Mutating a minibinder against a Ureaplasma O-methyltransferase

The starting design was a 63-residue helical minibinder directed at an O-methyltransferase from Ureaplasma. Every structure and outcome here came from computation, and none was measured experimentally.

Target sequence: MQDKLIQIRTLRALCVQDKIPLMREQTIDYIIEQMNLHGHQFCLEIGTAYGYSALNIKTFVPTLKTLITLEKDLKRIQIAENFLANEPNFTLVHTDCFHYQPDQLFDVIILDGPKGKQIELFNKYIHFLKPQGQMFIDNLFLNTLRQRKELSKNQVKLLAKVDAFVDYLKNIADYQFTILNIDDGLGIITKK

Starting design: METILNPYQEMLAALFRDGDYGRFRRIFRTVSRIFSRREFRRLIRRLAKNSDRELLRRVIRER

This is the structural model for those sequences.
Amino acid sequence: MQDKLIQIRTLRALCVQDKIPLMREQTIDYIIEQMNLHGHQFCLEIGTAYGYSALNIKTFVPTLKTLITLEKDLKRIQIAENFLANEPNFTLVHTDCFHYQPDQLFDVIILDGPKGKQIELFNKYIHFLKPQGQMFIDNLFLNTLRQRKELSKNQVKLLAKVDAFVDYLKNIADYQFTILNIDDGLGIITKK
Amino acid sequence: METILNPYQEMLAALFRDGDYGRFRRIFRTVSRIFSRREFRRLIRRLAKNSDRELLRRVIRER
């Protein structure tokens, strides 16, 4: 039997070493809290990276029956397979998230795909959220970036796209949207 | 799922053993709501057996 905590820490260290984006621990633990509080069983993650968040959720959510996670980058998939391939009820899909077609609904959708295309991803995947489900979207504040003395043209454009996405979410009629001040802003969307 | 408590009890005990009290507290708060009263006591008894009872009480109460 392998110590899951050792695997989680090894994977985190590898993400830091390789400079792979990883979800902050407080954000992951909030999602775990919501899943345990509501008895969520079916989770879809858009953006596996090395699988750090997926491994944590699988480890700390006893009610979990399905975790599907999507990743486009072949190198990242190969690393994630080393940590996740033997996990029961877990599916790692090498795919473009814009072309993936879910065949089920989910209690939880973690939308951590490309920042420049968040509206398109939201509109695609919100239709696969169960009535009592929650969609989580990380990094909606970007406060550290906003407070820099100088921003590149690409950084200004990124901030504008995230701001447009937040504004879009504030104006949707069929869903409730909130942003929690956890790490760099955790968006939560629920179906009415 | 008659055996699910052992893996999660081991993970929580490992977090506490390693001094990761912040993460322990966050996970413990939510997972303990799922446990039956007997399961909760078994977890507490195991933690207290391997740890300082005063420290355990402080970590569980602190938010």

The binder met the target with its first two helices. On helix 1, Tyr8, Met11 and Leu15 covered a nonpolar patch formed by target Leu5, Phe60 and Pro62, while Asp18 paired with target Arg9. From helix 2, Arg23, Arg26 and Arg29 formed salt bridges along an acidic strip, target Glu25, Asp29 and Glu33. Each mutant was built on, and compared with, the best design so far, called the working design.

Mutant 1. With L12A, the modelled interaction got stronger. Neither leucine nor alanine at this helix 1 position touched the target steadily, but the neighbours shifted: binder Pro7 and Met11 gained target Pro62, Tyr8 traded target Phe60 for Asn36, and Met11 left target Lys4 and Leu5. The smaller side chain may have let the helix settle differently. L12A was carried forward.

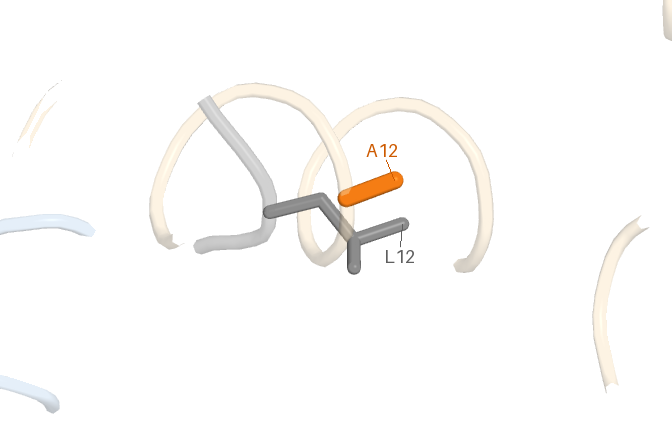
L12A, with the old side chain gray and the new one orange; target residues, blue in these close-ups, are too distant to appear. Only one of the repeated predictions is pictured each time, with dashes for its possible hydrogen bonds; the description keeps to bonds found in a majority of the models.

Mutant 2. Y8F and A14P, both in helix 1, made the modelled interaction far weaker, leaving no reliable bound pose. Binder Tyr8 had hydrogen-bonded to target Asn36, and Ala14 had made a backbone hydrogen bond to target Gln2. Phenylalanine lacks tyrosine's hydroxyl and proline tends to break helices, so either could have been responsible. Both were discarded.

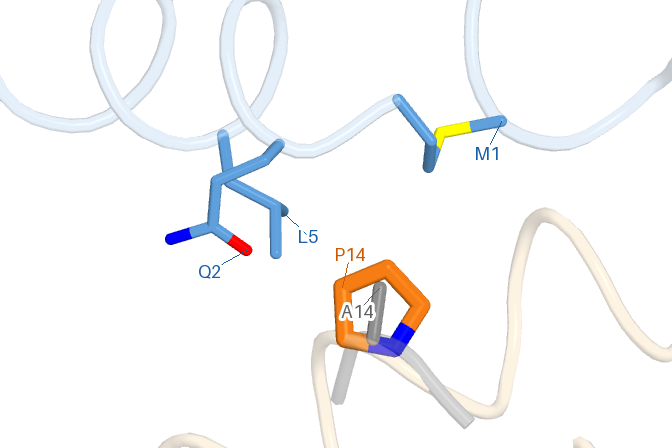
A14P beside target Met1, Gln2 and Leu5.

Mutant 3. M11I and D20Q together were expected to enhance affinity. Binder Ile11 kept methionine's contacts with target Met1, Phe60 and Pro62, using a stiffer side chain. In the binder's loop, Asp20 had sat near the like-charged target Glu25, whereas neutral Gln20 only grazed target Leu5 and Arg9. Better packing or relief of repulsion could explain the gain. Both joined the working design.

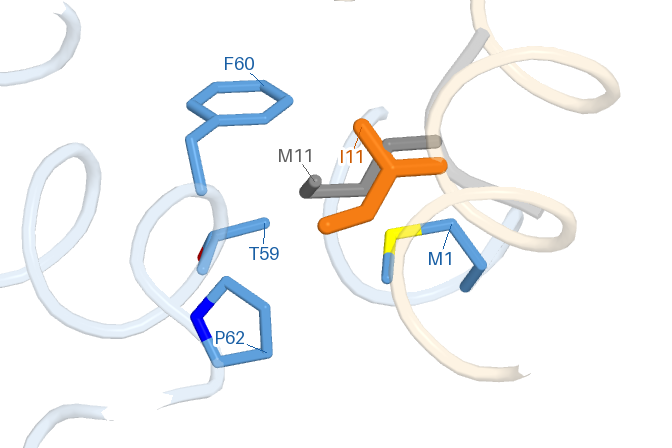
M11I among target Met1, Thr59, Phe60 and Pro62.

Mutant 4. Combining Y8R with R23Q was expected to reduce affinity sharply, and no dependable pose emerged. Binder Tyr8 had lain against target Asn36 and Pro62. Binder Arg23 had bridged target Glu25 and Asp29, hydrogen-bonded to Asn56 and leaned on Phe60, a combination that shorter, uncharged glutamine is unlikely to reproduce. The two effects could not be separated, and neither mutation was kept.

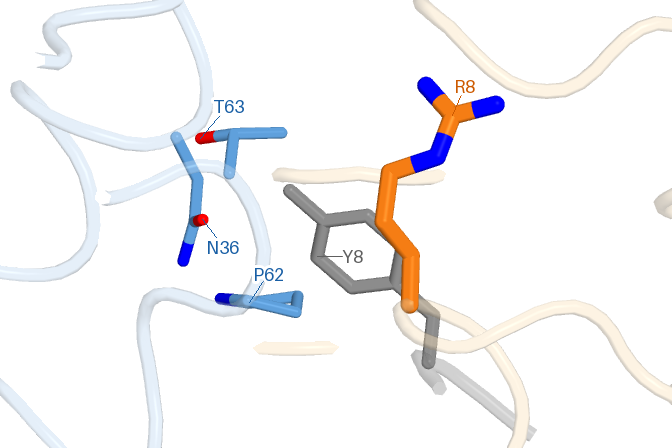
Y8R laid onto the earlier design's pose, near target Asn36, Pro62 and Thr63.

Mutant 5. The modelled interaction became much weaker with L15I and R33Q. Binder Leu15 had spanned target Leu5 and Phe60, but isoleucine, which branches nearer the backbone, reached only Phe60. On helix 2, Gln33 lost the contact that Arg33 had made with target Leu37. New contacts from binder Arg26 and Thr30 apparently did not compensate, and the pair was dropped.

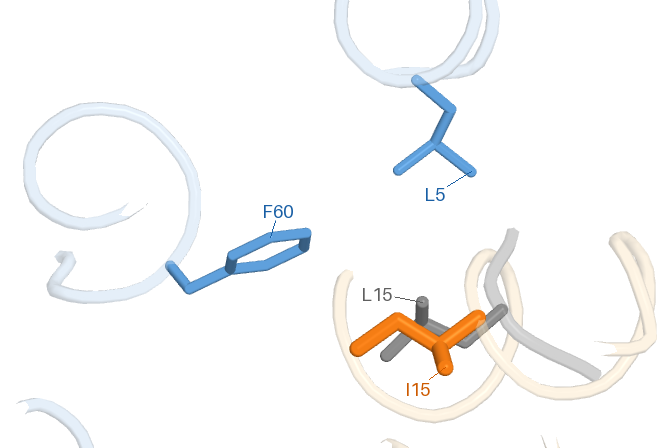
L15I next to target Leu5 and Phe60.

Mutant 6. F28L in helix 2 and R41Q in helix 3 strengthened the modelled interaction. Neither position made steady contact with the target before or after, so the contacts offered no explanation. An effect on the binder's own fold was possible. Both mutations entered the working design.

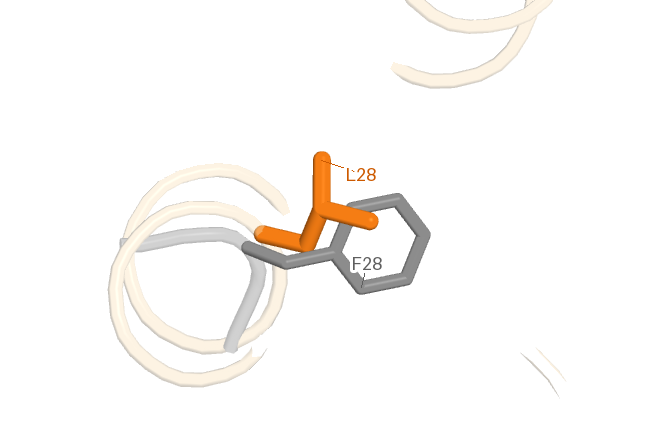
F28L, with no target residue near enough to draw.

Mutant 7. A large reduction in affinity was predicted for D18L with R26E. Binder Leu18 touched target Gln2 and Leu5 but gave up the salt bridge to Arg9. Binder Glu26 replaced a salt bridge to target Glu33 with a like charge beside it. Although binder Arg33 picked up that glutamate, spoiling two charge pairs probably cost more. Both were set aside.

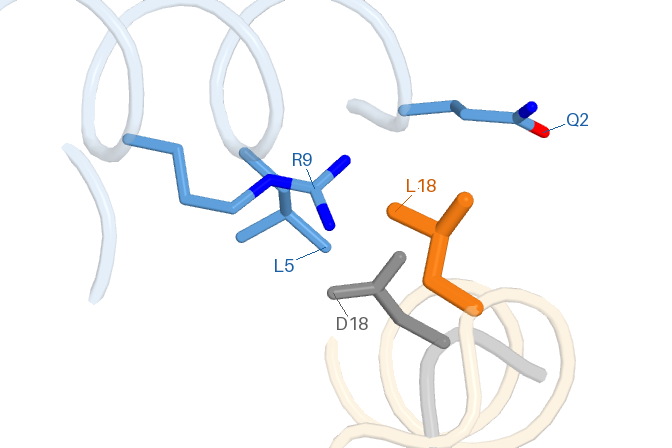
D18L facing target Gln2, Leu5 and Arg9.

Mutant 8. R26K left the modelled interaction about the same. Binder Lys26 still lay against target Asp29 and now formed its salt bridge there instead of with Glu33. The acidic strip seemed to accept either positive side chain, and the working design retained arginine.

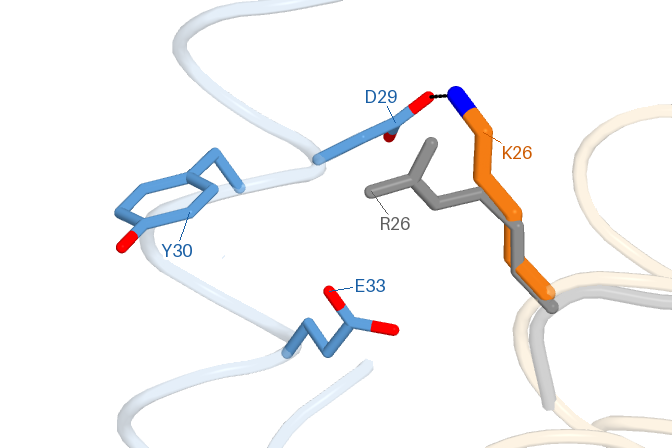
R26K alongside target Asp29, Tyr30 and Glu33.

Mutant 9. L47A was expected to reduce affinity. This helix 3 position had no steady target contact with either side chain. Removing a large hydrophobic group may have loosened the binder's core, though the interface contacts could not show this. Leucine stayed.

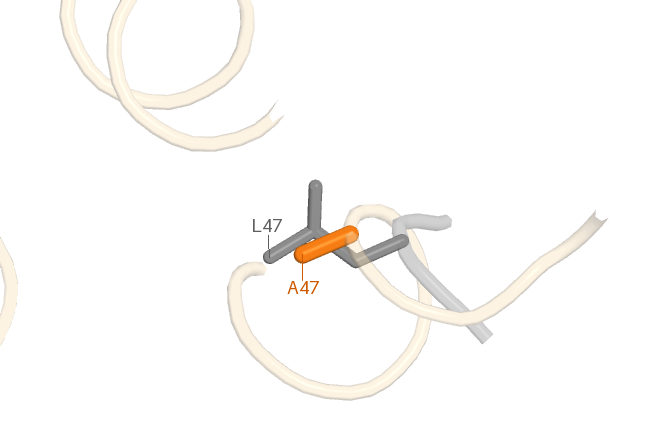
L47A, with no target residue in range.

Mutant 10. Predicted affinity hardly moved with L43V and N50Q. Both conservative mutations lay in helix 3, and neither the old nor the new residues engaged the target steadily. They were not carried forward.

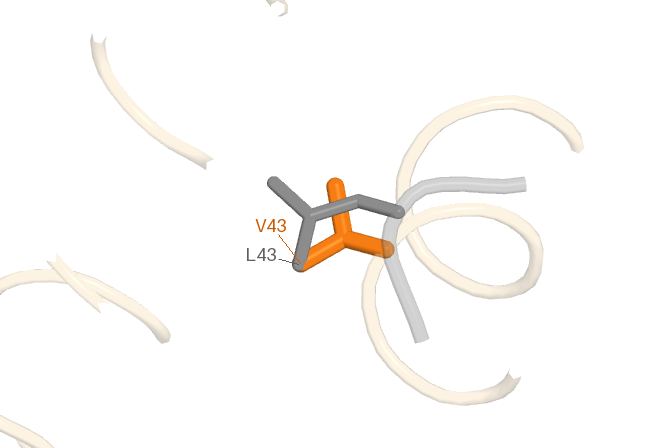
L43V, too far from the target for any of its residues to be drawn.

Mutant 11. Under I11V, the modelled interaction got weaker. Binder Val11 still touched target Met1 and Phe60 but no longer Pro62. Methionine and isoleucine had both reached that proline, which suggested that valine, one carbon smaller than isoleucine, underfilled the patch. Ile11 was retained.

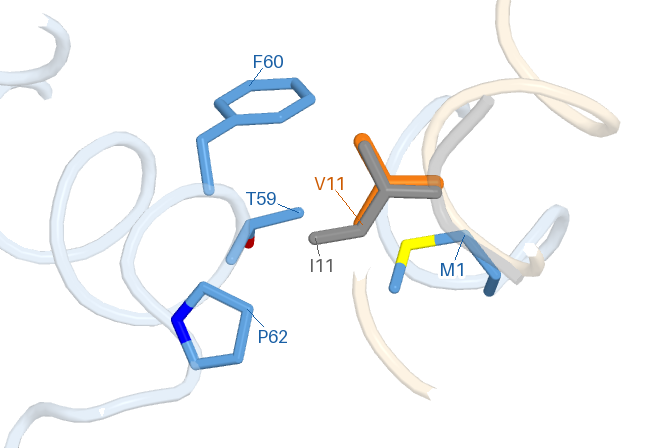
I11V against target Met1, Thr59, Phe60 and Pro62.

Mutant 12. Pairing I11V with D18E was expected to reduce affinity greatly. Binder Val11 again missed target Pro62. Binder Glu18 kept the salt bridge to target Arg9 and added a hydrogen bond to Gln2, while binder Met1 gained target Gln41. Since I11V alone had cost less, the longer acid probably added a penalty in this setting, one the contacts did not explain. Neither mutation was adopted.

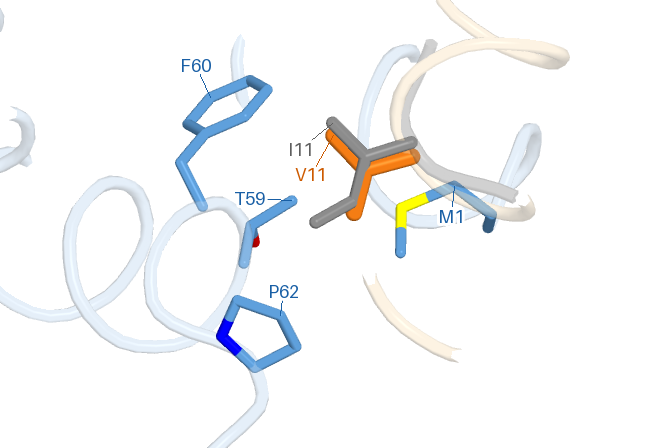
I11V in the double mutant, with target Met1, Thr59, Phe60 and Pro62.

Mutant 13. R17I made no appreciable difference to the modelled interaction. Arginine and isoleucine at this helix 1 position each merely brushed target Gln2, so charge seemed to matter little here. The working design was unchanged.

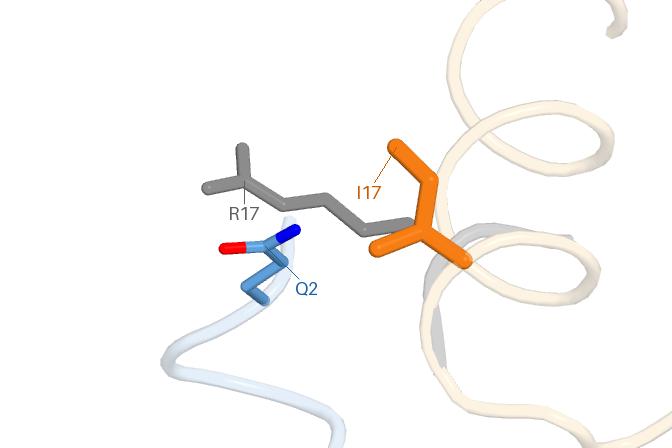
R17I near target Gln2.

Mutant 14. After P7A and F35L, expected affinity was essentially level. Binder Ala7 touched target Pro62 as proline had, suggesting that a small nonpolar group sufficed. Binder loop position 35 remained without a steady partner, and Thr30 gained target Leu37 to no evident benefit. The pair was not kept.

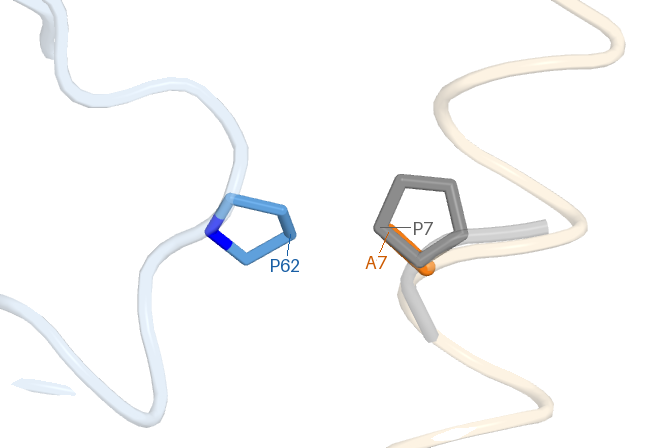
P7A beside target Pro62.

Mutant 15. R17I with R26K gave a modelled interaction much like that of the working design. Binder Ile17 skimmed target Gln2, and Lys26 again paired with target Asp29 in place of Glu33. Two individually neutral mutations stayed neutral together, and neither was taken up.

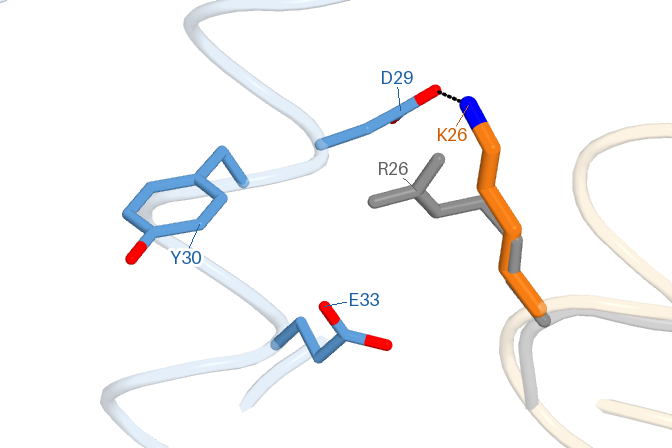
R26K in the double mutant, with target Asp29, Tyr30 and Glu33.

Mutant 16. For P7A plus R17I, little change in affinity was expected. Binder Ala7 held target Pro62, and Ile17 stayed at the fringe by target Gln2. Binder Ile4 gained target Thr63 while Arg23 lost its packing against target Asp29, with no apparent net effect. The working design stood.

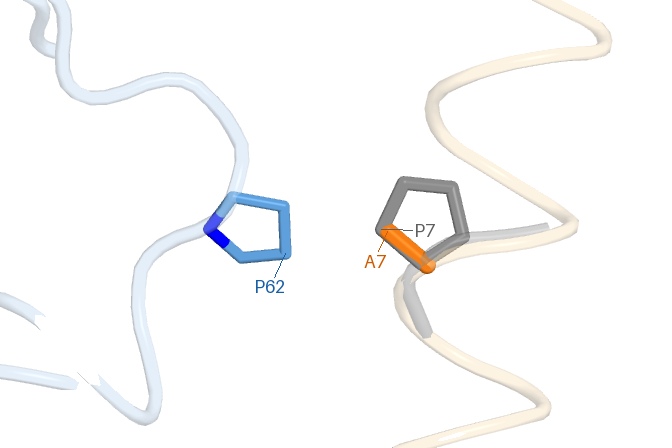
P7A in the double mutant, next to target Pro62.

The best design overall was mutant 6, carrying M11I, L12A, D20Q, F28L and R41Q. Its modelled interaction was far stronger than that of the starting design, and its interface was predicted with confidence.

Final design: METILNPYQEIAAALFRDGQYGRFRRILRTVSRIFSRREFQRLIRRLAKNSDRELLRRVIRER

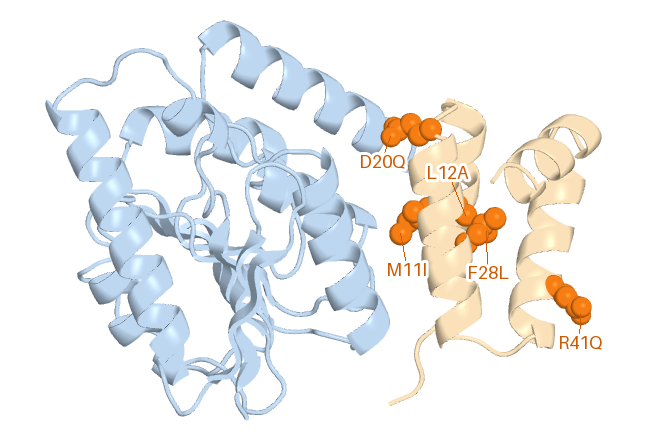
The final complex, with the target pale blue, the binder pale orange and side chains that differ from the start as orange spheres.

Against this target, the predictions favored nonpolar cover from helix 1 and matched charges beside it. Binder position 11 needed a hydrophobic side chain large enough to span target Met1, Phe60 and Pro62, with isoleucine preferred to valine. The favored design also had Leu15 across target Leu5 and Phe60, Tyr8 at target Asn36, Ala14 at target Met1 and Gln2, and Arg33 against target Leu37. For charge, it offered Asp18 to target Arg9, Arg23 to target Glu25 and Asp29, and a positive residue at 26, where lysine served equally well. Apart from positions 11 and 26, these preferences rested on paired mutations and were less certain.

Away from direct contact, the predictions favored alanine over leucine at binder position 12 and the reverse at 47, while positions 7 and 17 tolerated the replacements tried. The features to avoid appeared to be acids facing the target's acidic strip, proline in the middle of helix 1, and side chains that fall short of the nonpolar patch.